# An antibody Fv against a fibronectin type-III domain of rat CD45

The starting design was an antibody Fv modelled against the strands and adjoining loops of a fibronectin type-III domain from rat receptor-type tyrosine-protein phosphatase C (CD45). All structures and binding outcomes here are computed predictions, not assay results.

Target: RPGKVNGMKTSRASDNSINVTCNSPYEINGPEARYILEVKSGGSLVKTFNQSTCKFVVDNLYYSTDYEFLVYFYNGEYLGDPEIKPQSTSYNS

Starting design: VH: QVKLVESGGGVVQPGRSLRLSCEASGFTLSSYDMHWVRQAPGKGLEWVAVILSKNNEKYYADSVKGRFTISRDNSKNTVFMQMDSLRAEDTAVYYCHRDSGKKDRYFDYWGQGTLVTVSS VL: DIQMTQSPSTLSASVGDRVTITCRASQFLVFKVAWYQQKPGKAPKLLIYKARKLQSGVPSRFSGSGSETHFTLTISSLQPDDVATYYCQEDTDLPRTFGQGTKVEIK

Numbering is sequential along each chain. Binder residues are marked VH or VL, and unmarked residues belong to the target.

VH covered the target's Ser41–Ser44 turn, Val46 and Tyr62, mainly through CDR-H2. VL laid CDR-L1 against Arg34, Ile36 and Leu79, formed a salt bridge to Glu38, and reached Thr48 with CDR-L3.

## VH Asp33Leu/Tyr59Trp and VL Phe31Met

VH Asp33 hydrogen-bonded to Ser44, VH Tyr59 lay against Val46 and Tyr62, and VL Phe31 had no regular target contact. In the model, these substitutions seemed to hurt binding, and the starting design was kept. The mutant could not be placed reliably. Leucine cannot make aspartate's side-chain hydrogen bond and tryptophan needs extra room, so either may have contributed.

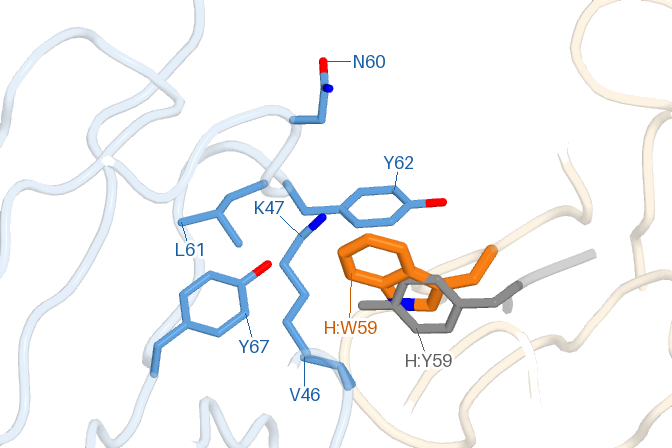
VH Tyr59Trp near Val46 and Tyr62, with the old side chain gray, the new one orange and target residues blue. In every panel, a dashed line is a polar contact in that particular model; the text goes by what most predictions agree on, which may be fewer bonds.

## VL Thr92Phe

VL Thr92 rested against Thr48 and hydrogen-bonded to it through its backbone. Predicted recognition of the target was poorer than in the starting design, which remained the best. No dependable pose emerged, leaving the cause unclear.

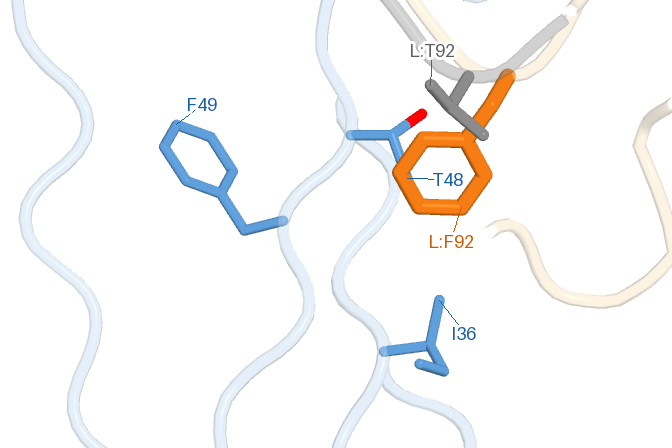
VL Thr92Phe laid onto the earlier design's pose, beside target Ile36, Thr48 and Phe49.

## VH Ser53Gly

VH Ser53, in CDR-H2, made no lasting contact with the target. The mutant's affinity was estimated to be higher than that of the starting design, and it became the best design so far. Glycine made no contact either. Its backbone freedom may have helped the loop settle against the target.

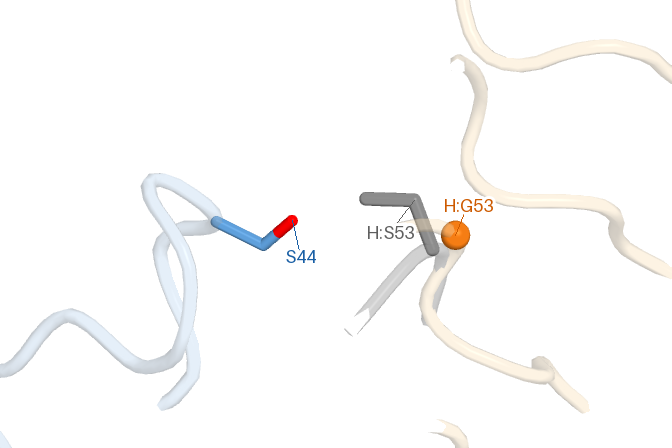
VH Ser53Gly near target Ser44.

## VH Lys58Leu and VL Lys32Asp/Leu94Val

The VH Lys58 backbone hydrogen-bonded to Tyr62, VL Lys32 formed the salt bridge with Glu38, and VL Leu94 touched Val46. These substitutions were expected to weaken the complex greatly and were dropped. The pose was uncertain, but replacing the partner of Glu38 with a like charge was a plausible cause, though it was not tested alone.

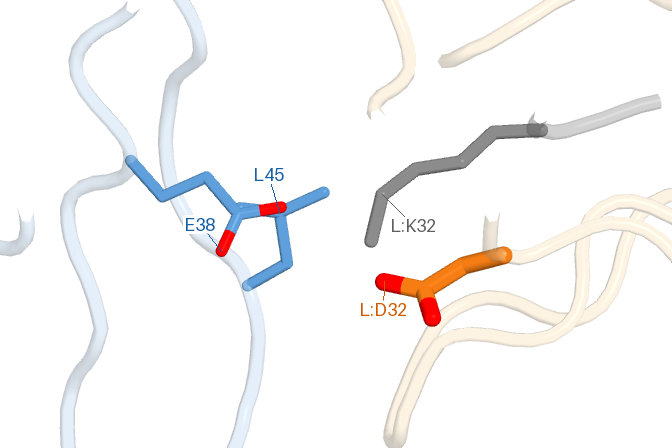
VL Lys32Asp with target Glu38 and Leu45.

## VH Leu52Val/Tyr59Phe and VL Asp93Glu

VH Leu52 leaned on Ser44, VH Tyr59 met Val46 and Tyr62, and VL Asp93 grazed Val46, Lys47 and Thr48. The mutant was predicted to fall far short of the best design so far and was discarded. It had no reliable pose. Each change was conservative, which suggests that side-chain length, branching or a hydroxyl could matter here.

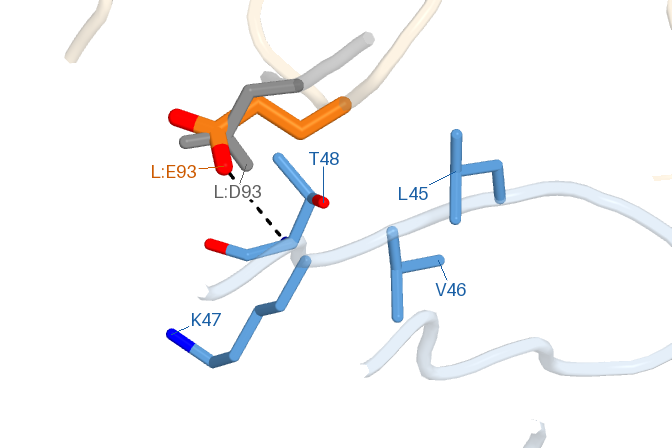
VL Asp93Glu beside target Leu45, Val46, Lys47 and Thr48.

## VH Leu29Val/Glu57Leu and VL Asp91Tyr

VH Glu57 hydrogen-bonded to Ser41 and touched Tyr62, VL Asp91 brushed Leu45, and VH Leu29 had no steady contact. Built from the best design so far, this mutant was the stronger predicted binder, and all three substitutions were carried forward.

VH Leu57 kept the Tyr62 contact without the hydrogen bond, VL Tyr91 still only brushed Leu45, and VH Val29 stayed out of contact. Elsewhere, VL Phe28 reached Ile36, and VL Leu94 gained a backbone-to-backbone hydrogen bond with Val46. Removing carboxylates near nonpolar surface may have lowered the cost of shedding water, but no single substitution can be credited.

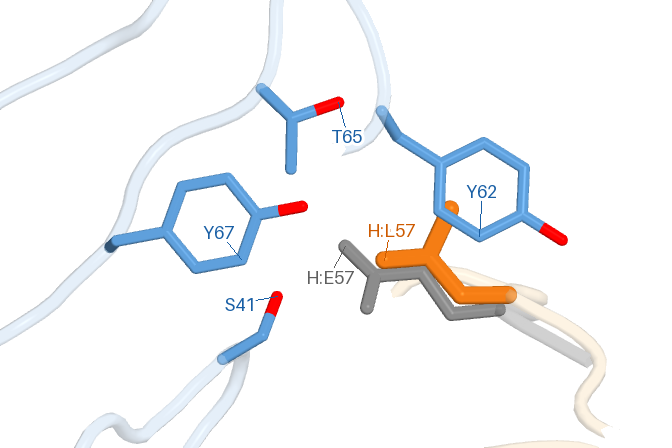
VH Glu57Leu among target Ser41, Tyr62, Thr65 and Tyr67.

## VH Tyr59Arg and VL Tyr91Asp/Leu94Val

VH Tyr59 covered Val46 and Tyr62, VL Tyr91 skimmed Leu45, and VL Leu94 held Val46 through packing and a backbone hydrogen bond. The substitutions appeared to hurt modelled binding badly and were not kept. No trustworthy pose resulted. Introducing charges beside largely nonpolar side chains may have been costly.

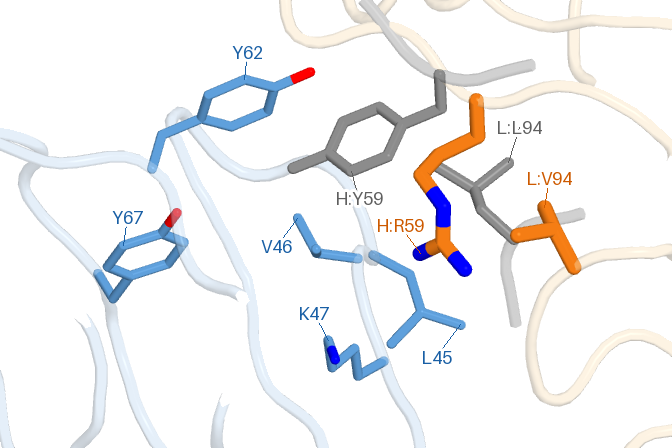
VH Tyr59Arg and VL Leu94Val near target Leu45, Val46 and Tyr62.

## VH Leu57Ser and VL Leu94Gly/Arg96Lys

VH Leu57 sat against Tyr62, VL Leu94 engaged Val46, and VL Arg96 just reached Leu45. Computed recognition was far poorer than in the best design so far, which was retained. The binding mode was unresolved, although losing both leucines probably removed useful nonpolar surface.

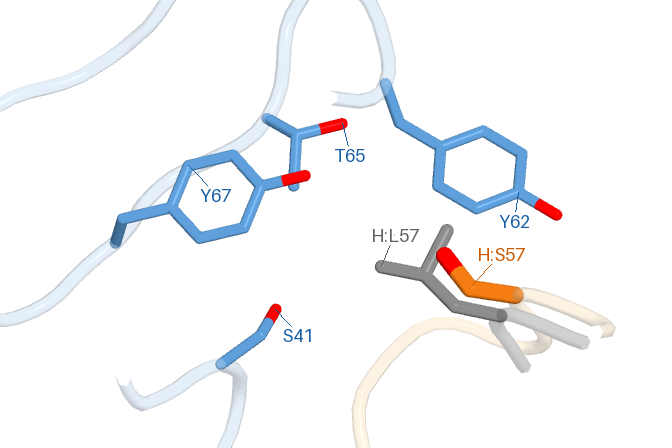
VH Leu57Ser laid onto the earlier design's pose, near target Ser41, Tyr62, Thr65 and Tyr67.

## VL Leu94Ala

VL Leu94, in CDR-L3, lay against Val46 and paired with its backbone. Affinity was estimated to be lower than that of the best design so far, so leucine stayed. Alanine preserved both interactions, and VL Asp93 gained a hydrogen bond to the Thr48 backbone. These contacts did not explain the decline.

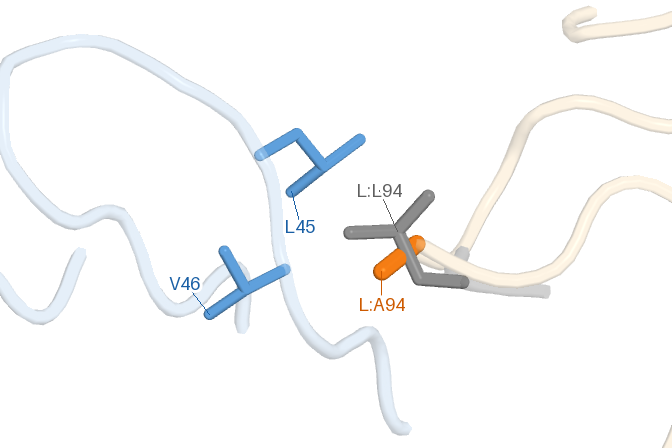
VL Leu94Ala beside target Leu45 and Val46.

## VH Asn55Gly/Asp108Ser and VL Leu94Ala

VH Asn55 hydrogen-bonded to Ser41, VH Asp108 in CDR-H3 had no regular contact, and VL Leu94 held Val46. The combination was expected to weaken the complex severely and was rejected.

VH Gly55 lost Ser41, VH Ser108 made no contact, and VL Ala94 only grazed Val46. VL Phe28 shifted from Ile36 to Arg34, while VL Val30 reached Tyr74. Loosening the hold on Ser41 and Val46 together may account for the size of the loss.

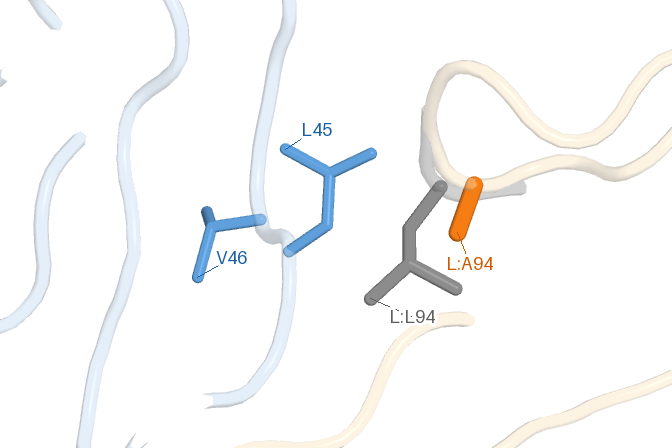
VL Leu94Ala in this mutant, with target Leu45 and Val46.

## VH Tyr59Met

VH Tyr59 spanned Val46 and Tyr62. The mutant was predicted to underperform the best design so far by a wide margin, and tyrosine was kept.

Methionine touched only Tyr62. Across the interface, framework residue VL Glu68 lost its packing and hydrogen bond with Tyr74, while VL Phe28 gained Arg34, VL Val30 gained Tyr74, and VL Asp93 bonded to the Thr48 backbone. Such distant changes suggest that the rigid tyrosine helped seat the whole Fv in a way a flexible chain could not.

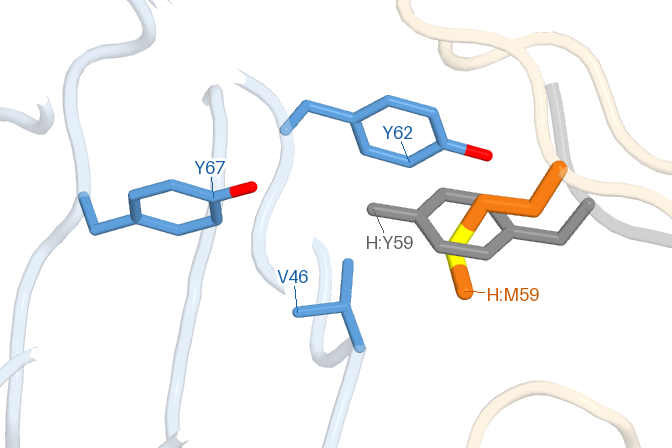
VH Tyr59Met with target Val46, Tyr62 and Tyr67.

## VH Leu57Phe/Tyr59Arg and VL Tyr91Gly

VH Leu57 and VH Tyr59 both touched Tyr62, the latter also met Val46, and VL Tyr91 brushed Leu45. Derived from the best design so far, the mutant was much the weaker binder in the model and was set aside. Its placement was uncertain. Losing VH Tyr59 was a likely contributor, given the methionine result.

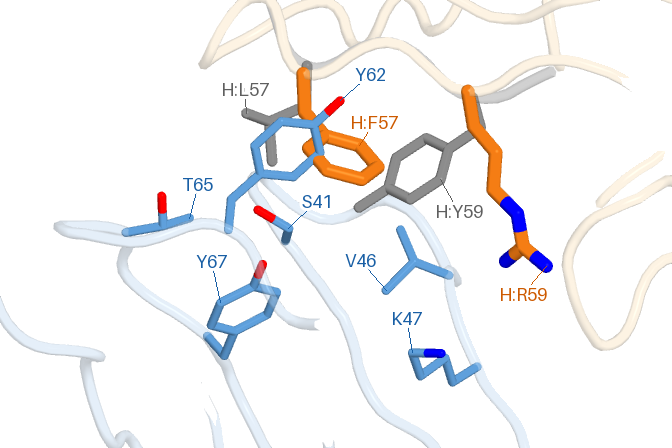
VH Leu57Phe/Tyr59Arg laid onto the earlier design's pose, near target Val46, Tyr62 and Tyr67.

## VL Thr92Phe/Leu94Ala

VL Thr92 made a backbone hydrogen bond to Thr48, and VL Leu94 bonded to and rested on Val46. The pair seemed to hurt predicted binding and was not adopted. Both hydrogen bonds and the Val46 packing survived, VL Phe92 lay against Thr48 and Phe49, and VL Phe28 traded Ile36 for Arg34. The added aromatic contact was apparently not enough to yield a gain.

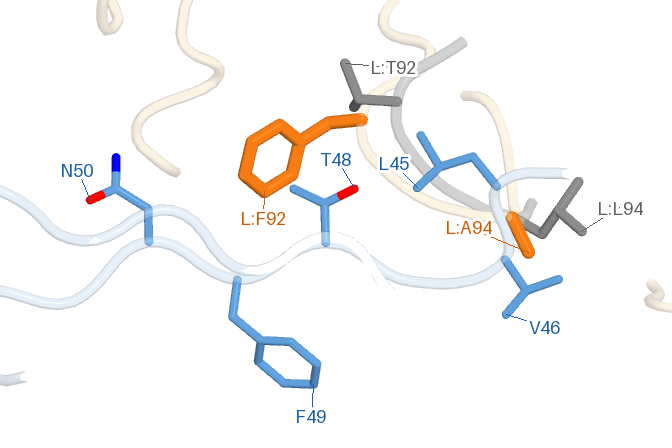
VL Thr92Phe/Leu94Ala along target Val46, Thr48 and Phe49.

## VH Asn56Gly and VL Val33Leu

Neither VH Asn56 in CDR-H2 nor VL Val33 in CDR-L1 touched the target consistently. Predicted recognition improved over the best design so far, and both substitutions were carried forward. The new residues also lacked contacts, but VL Thr92 gained a further hydrogen bond to Thr48, and VL Asp93 bonded to the Thr48 backbone. The benefit was probably indirect, perhaps through loop shape.

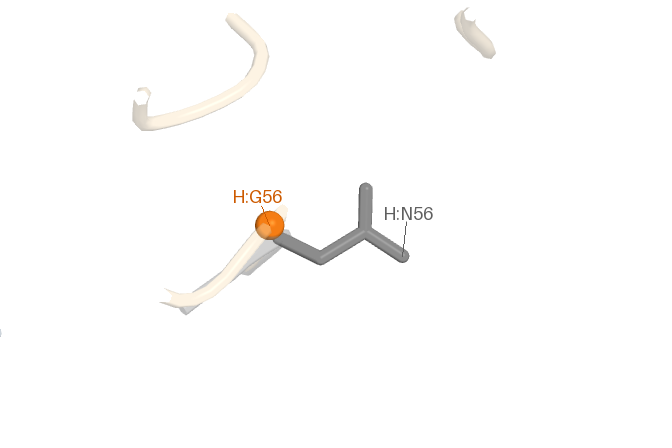
VH Asn56Gly, with no target residue near enough to be drawn.

## VL Val30Leu/Thr92Phe/Leu94Ala

VL Val30 touched Ile36 and Leu79, VL Thr92 bonded to Thr48 through backbone and side chain, and VL Leu94 held Val46. Affinity was estimated to be far lower than that of the best design so far, and the mutant was dropped.

VL Leu30 and VL Ala94 kept the earlier contacts. VL Phe92 retained the backbone bond but replaced the hydroxyl's bond with packing, and VL Lys32 lost contact with Leu45. These modest changes did not readily explain so large a loss.

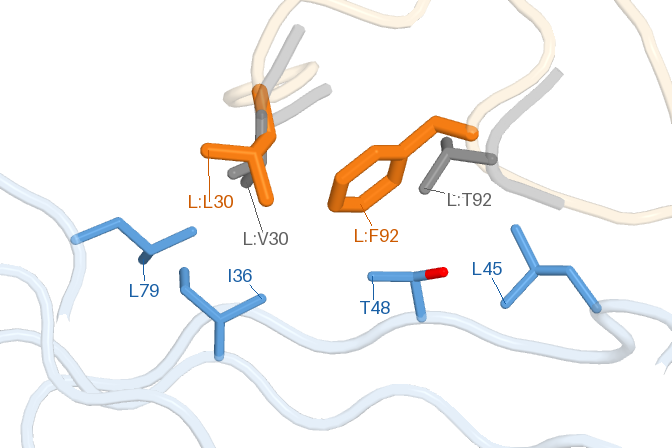
VL Val30Leu/Thr92Phe near target Ile36, Leu45, Thr48 and Leu79.

## VH Asn55Tyr and VL Leu94Ala

VH Asn55 hydrogen-bonded to Ser41, and VL Leu94 engaged Val46. The pair was expected to strengthen the complex, and the mutant became the best design so far.

VH Tyr55 spread over Ser41, Gly42 and Asp66, VH Leu57 gained Thr65 and Tyr67, and VL Ala94 kept both interactions with Val46. Against this, VL Thr92 lost its side-chain hydrogen bond and VL Glu68 approached the like-charged Glu32. Since VL Leu94Ala alone had been unfavorable in an earlier background, the broader packing around the tyrosine was the likelier source of the gain.

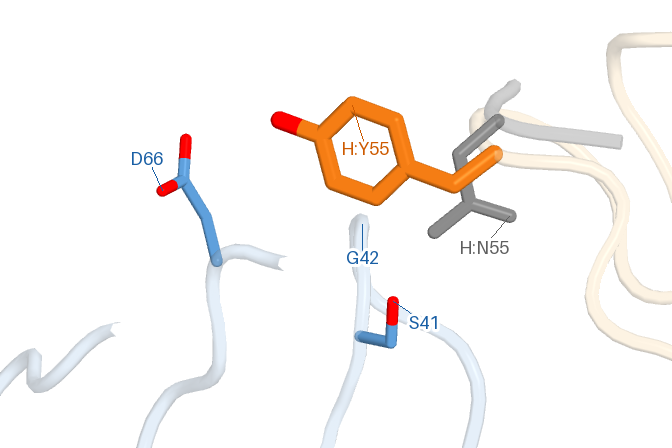
VH Asn55Tyr with target Ser41, Gly42 and Asp66.

## VL Val30Leu/Thr92Phe/Pro95Arg

VL Val30 rested on Ile36 and Leu79, the VL Thr92 backbone bonded to Thr48, and VL Pro95 had no steady contact. The mutant was predicted to outbind the best design so far, and its substitutions were kept.

VL Leu30 now met Tyr74 and Leu79, while VL Phe28 took up Ile36. VL Phe92 kept the backbone bond and lay against Thr48, VL Arg95 made no contact, and VL Lys32 lost Leu45. Every earlier mutant carrying VL Thr92Phe had fared worse. Removing the proline may have let CDR-L3 accommodate the ring, although the background had also changed.

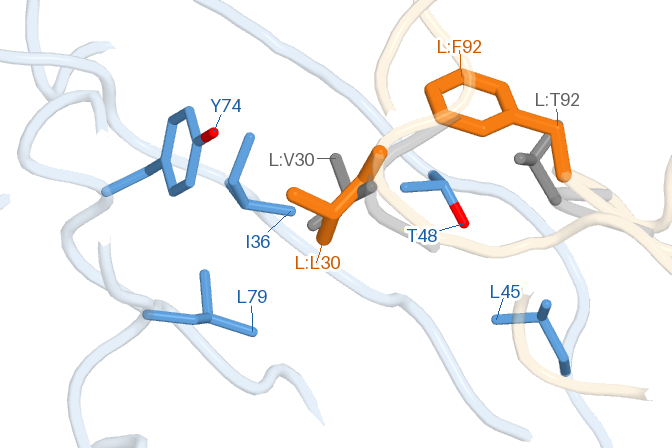
VL Val30Leu/Thr92Phe near target Ile36, Thr48, Tyr74 and Leu79.

## The resulting design

This last mutant was the overall best, with a confidently modelled interface and far better predicted binding than the start. It carried VH Leu29Val/Ser53Gly/Asn55Tyr/Asn56Gly/Glu57Leu and VL Val30Leu/Val33Leu/Asp91Tyr/Thr92Phe/Leu94Ala/Pro95Arg.

Final design: VH: QVKLVESGGGVVQPGRSLRLSCEASGFTVSSYDMHWVRQAPGKGLEWVAVILGKYGLKYYADSVKGRFTISRDNSKNTVFMQMDSLRAEDTAVYYCHRDSGKKDRYFDYWGQGTLVTVSS VL: DIQMTQSPSTLSASVGDRVTITCRASQFLLFKLAWYQQKPGKAPKLLIYKARKLQSGVPSRFSGSGSETHFTLTISSLQPDDVATYYCQEYFDARRTFGQGTKVEIK

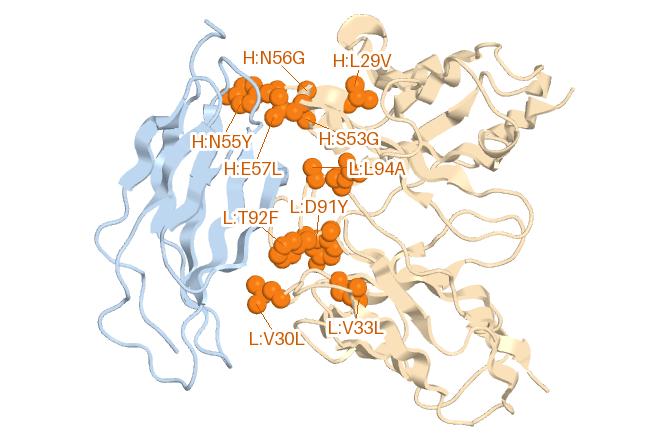
The final complex, with the target pale blue, the binder pale orange and side chains that differ from the start as orange spheres.

## What this target wants from a binder

In CDR-H2, the predictions favored aromatic and nonpolar packing: VH Tyr55 over Ser41 and Gly42, VH Leu57 against Tyr62, Thr65 and Tyr67, and VH Tyr59 on Tyr62. They also favored glycine at VH 53 and, as part of a pair, at VH 56, although neither touched the target. VH Asp33 supplied a hydrogen bond to Ser44.

In VL, the favored design used hydrophobic side chains at positions 28 and 30 to cover Ile36, Tyr74 and Leu79, and a positive charge at VL 32 opposite Glu38. VL 92–94 held Val46 and Thr48 through packing and hydrogen bonds involving backbone atoms. Side-chain preferences there depended on context: VL Thr92Phe and VL Leu94Ala each lowered predicted binding alone, yet both appeared in the best design.

The predictions argued most clearly against replacing VH Tyr59, since every mutant lacking it fared worse, though only methionine was tested alone. On the weaker evidence of combined substitutions, they also disfavored an acid facing Glu38, very small side chains at VH 55 or VH 57, and valine or glycine at VL 94.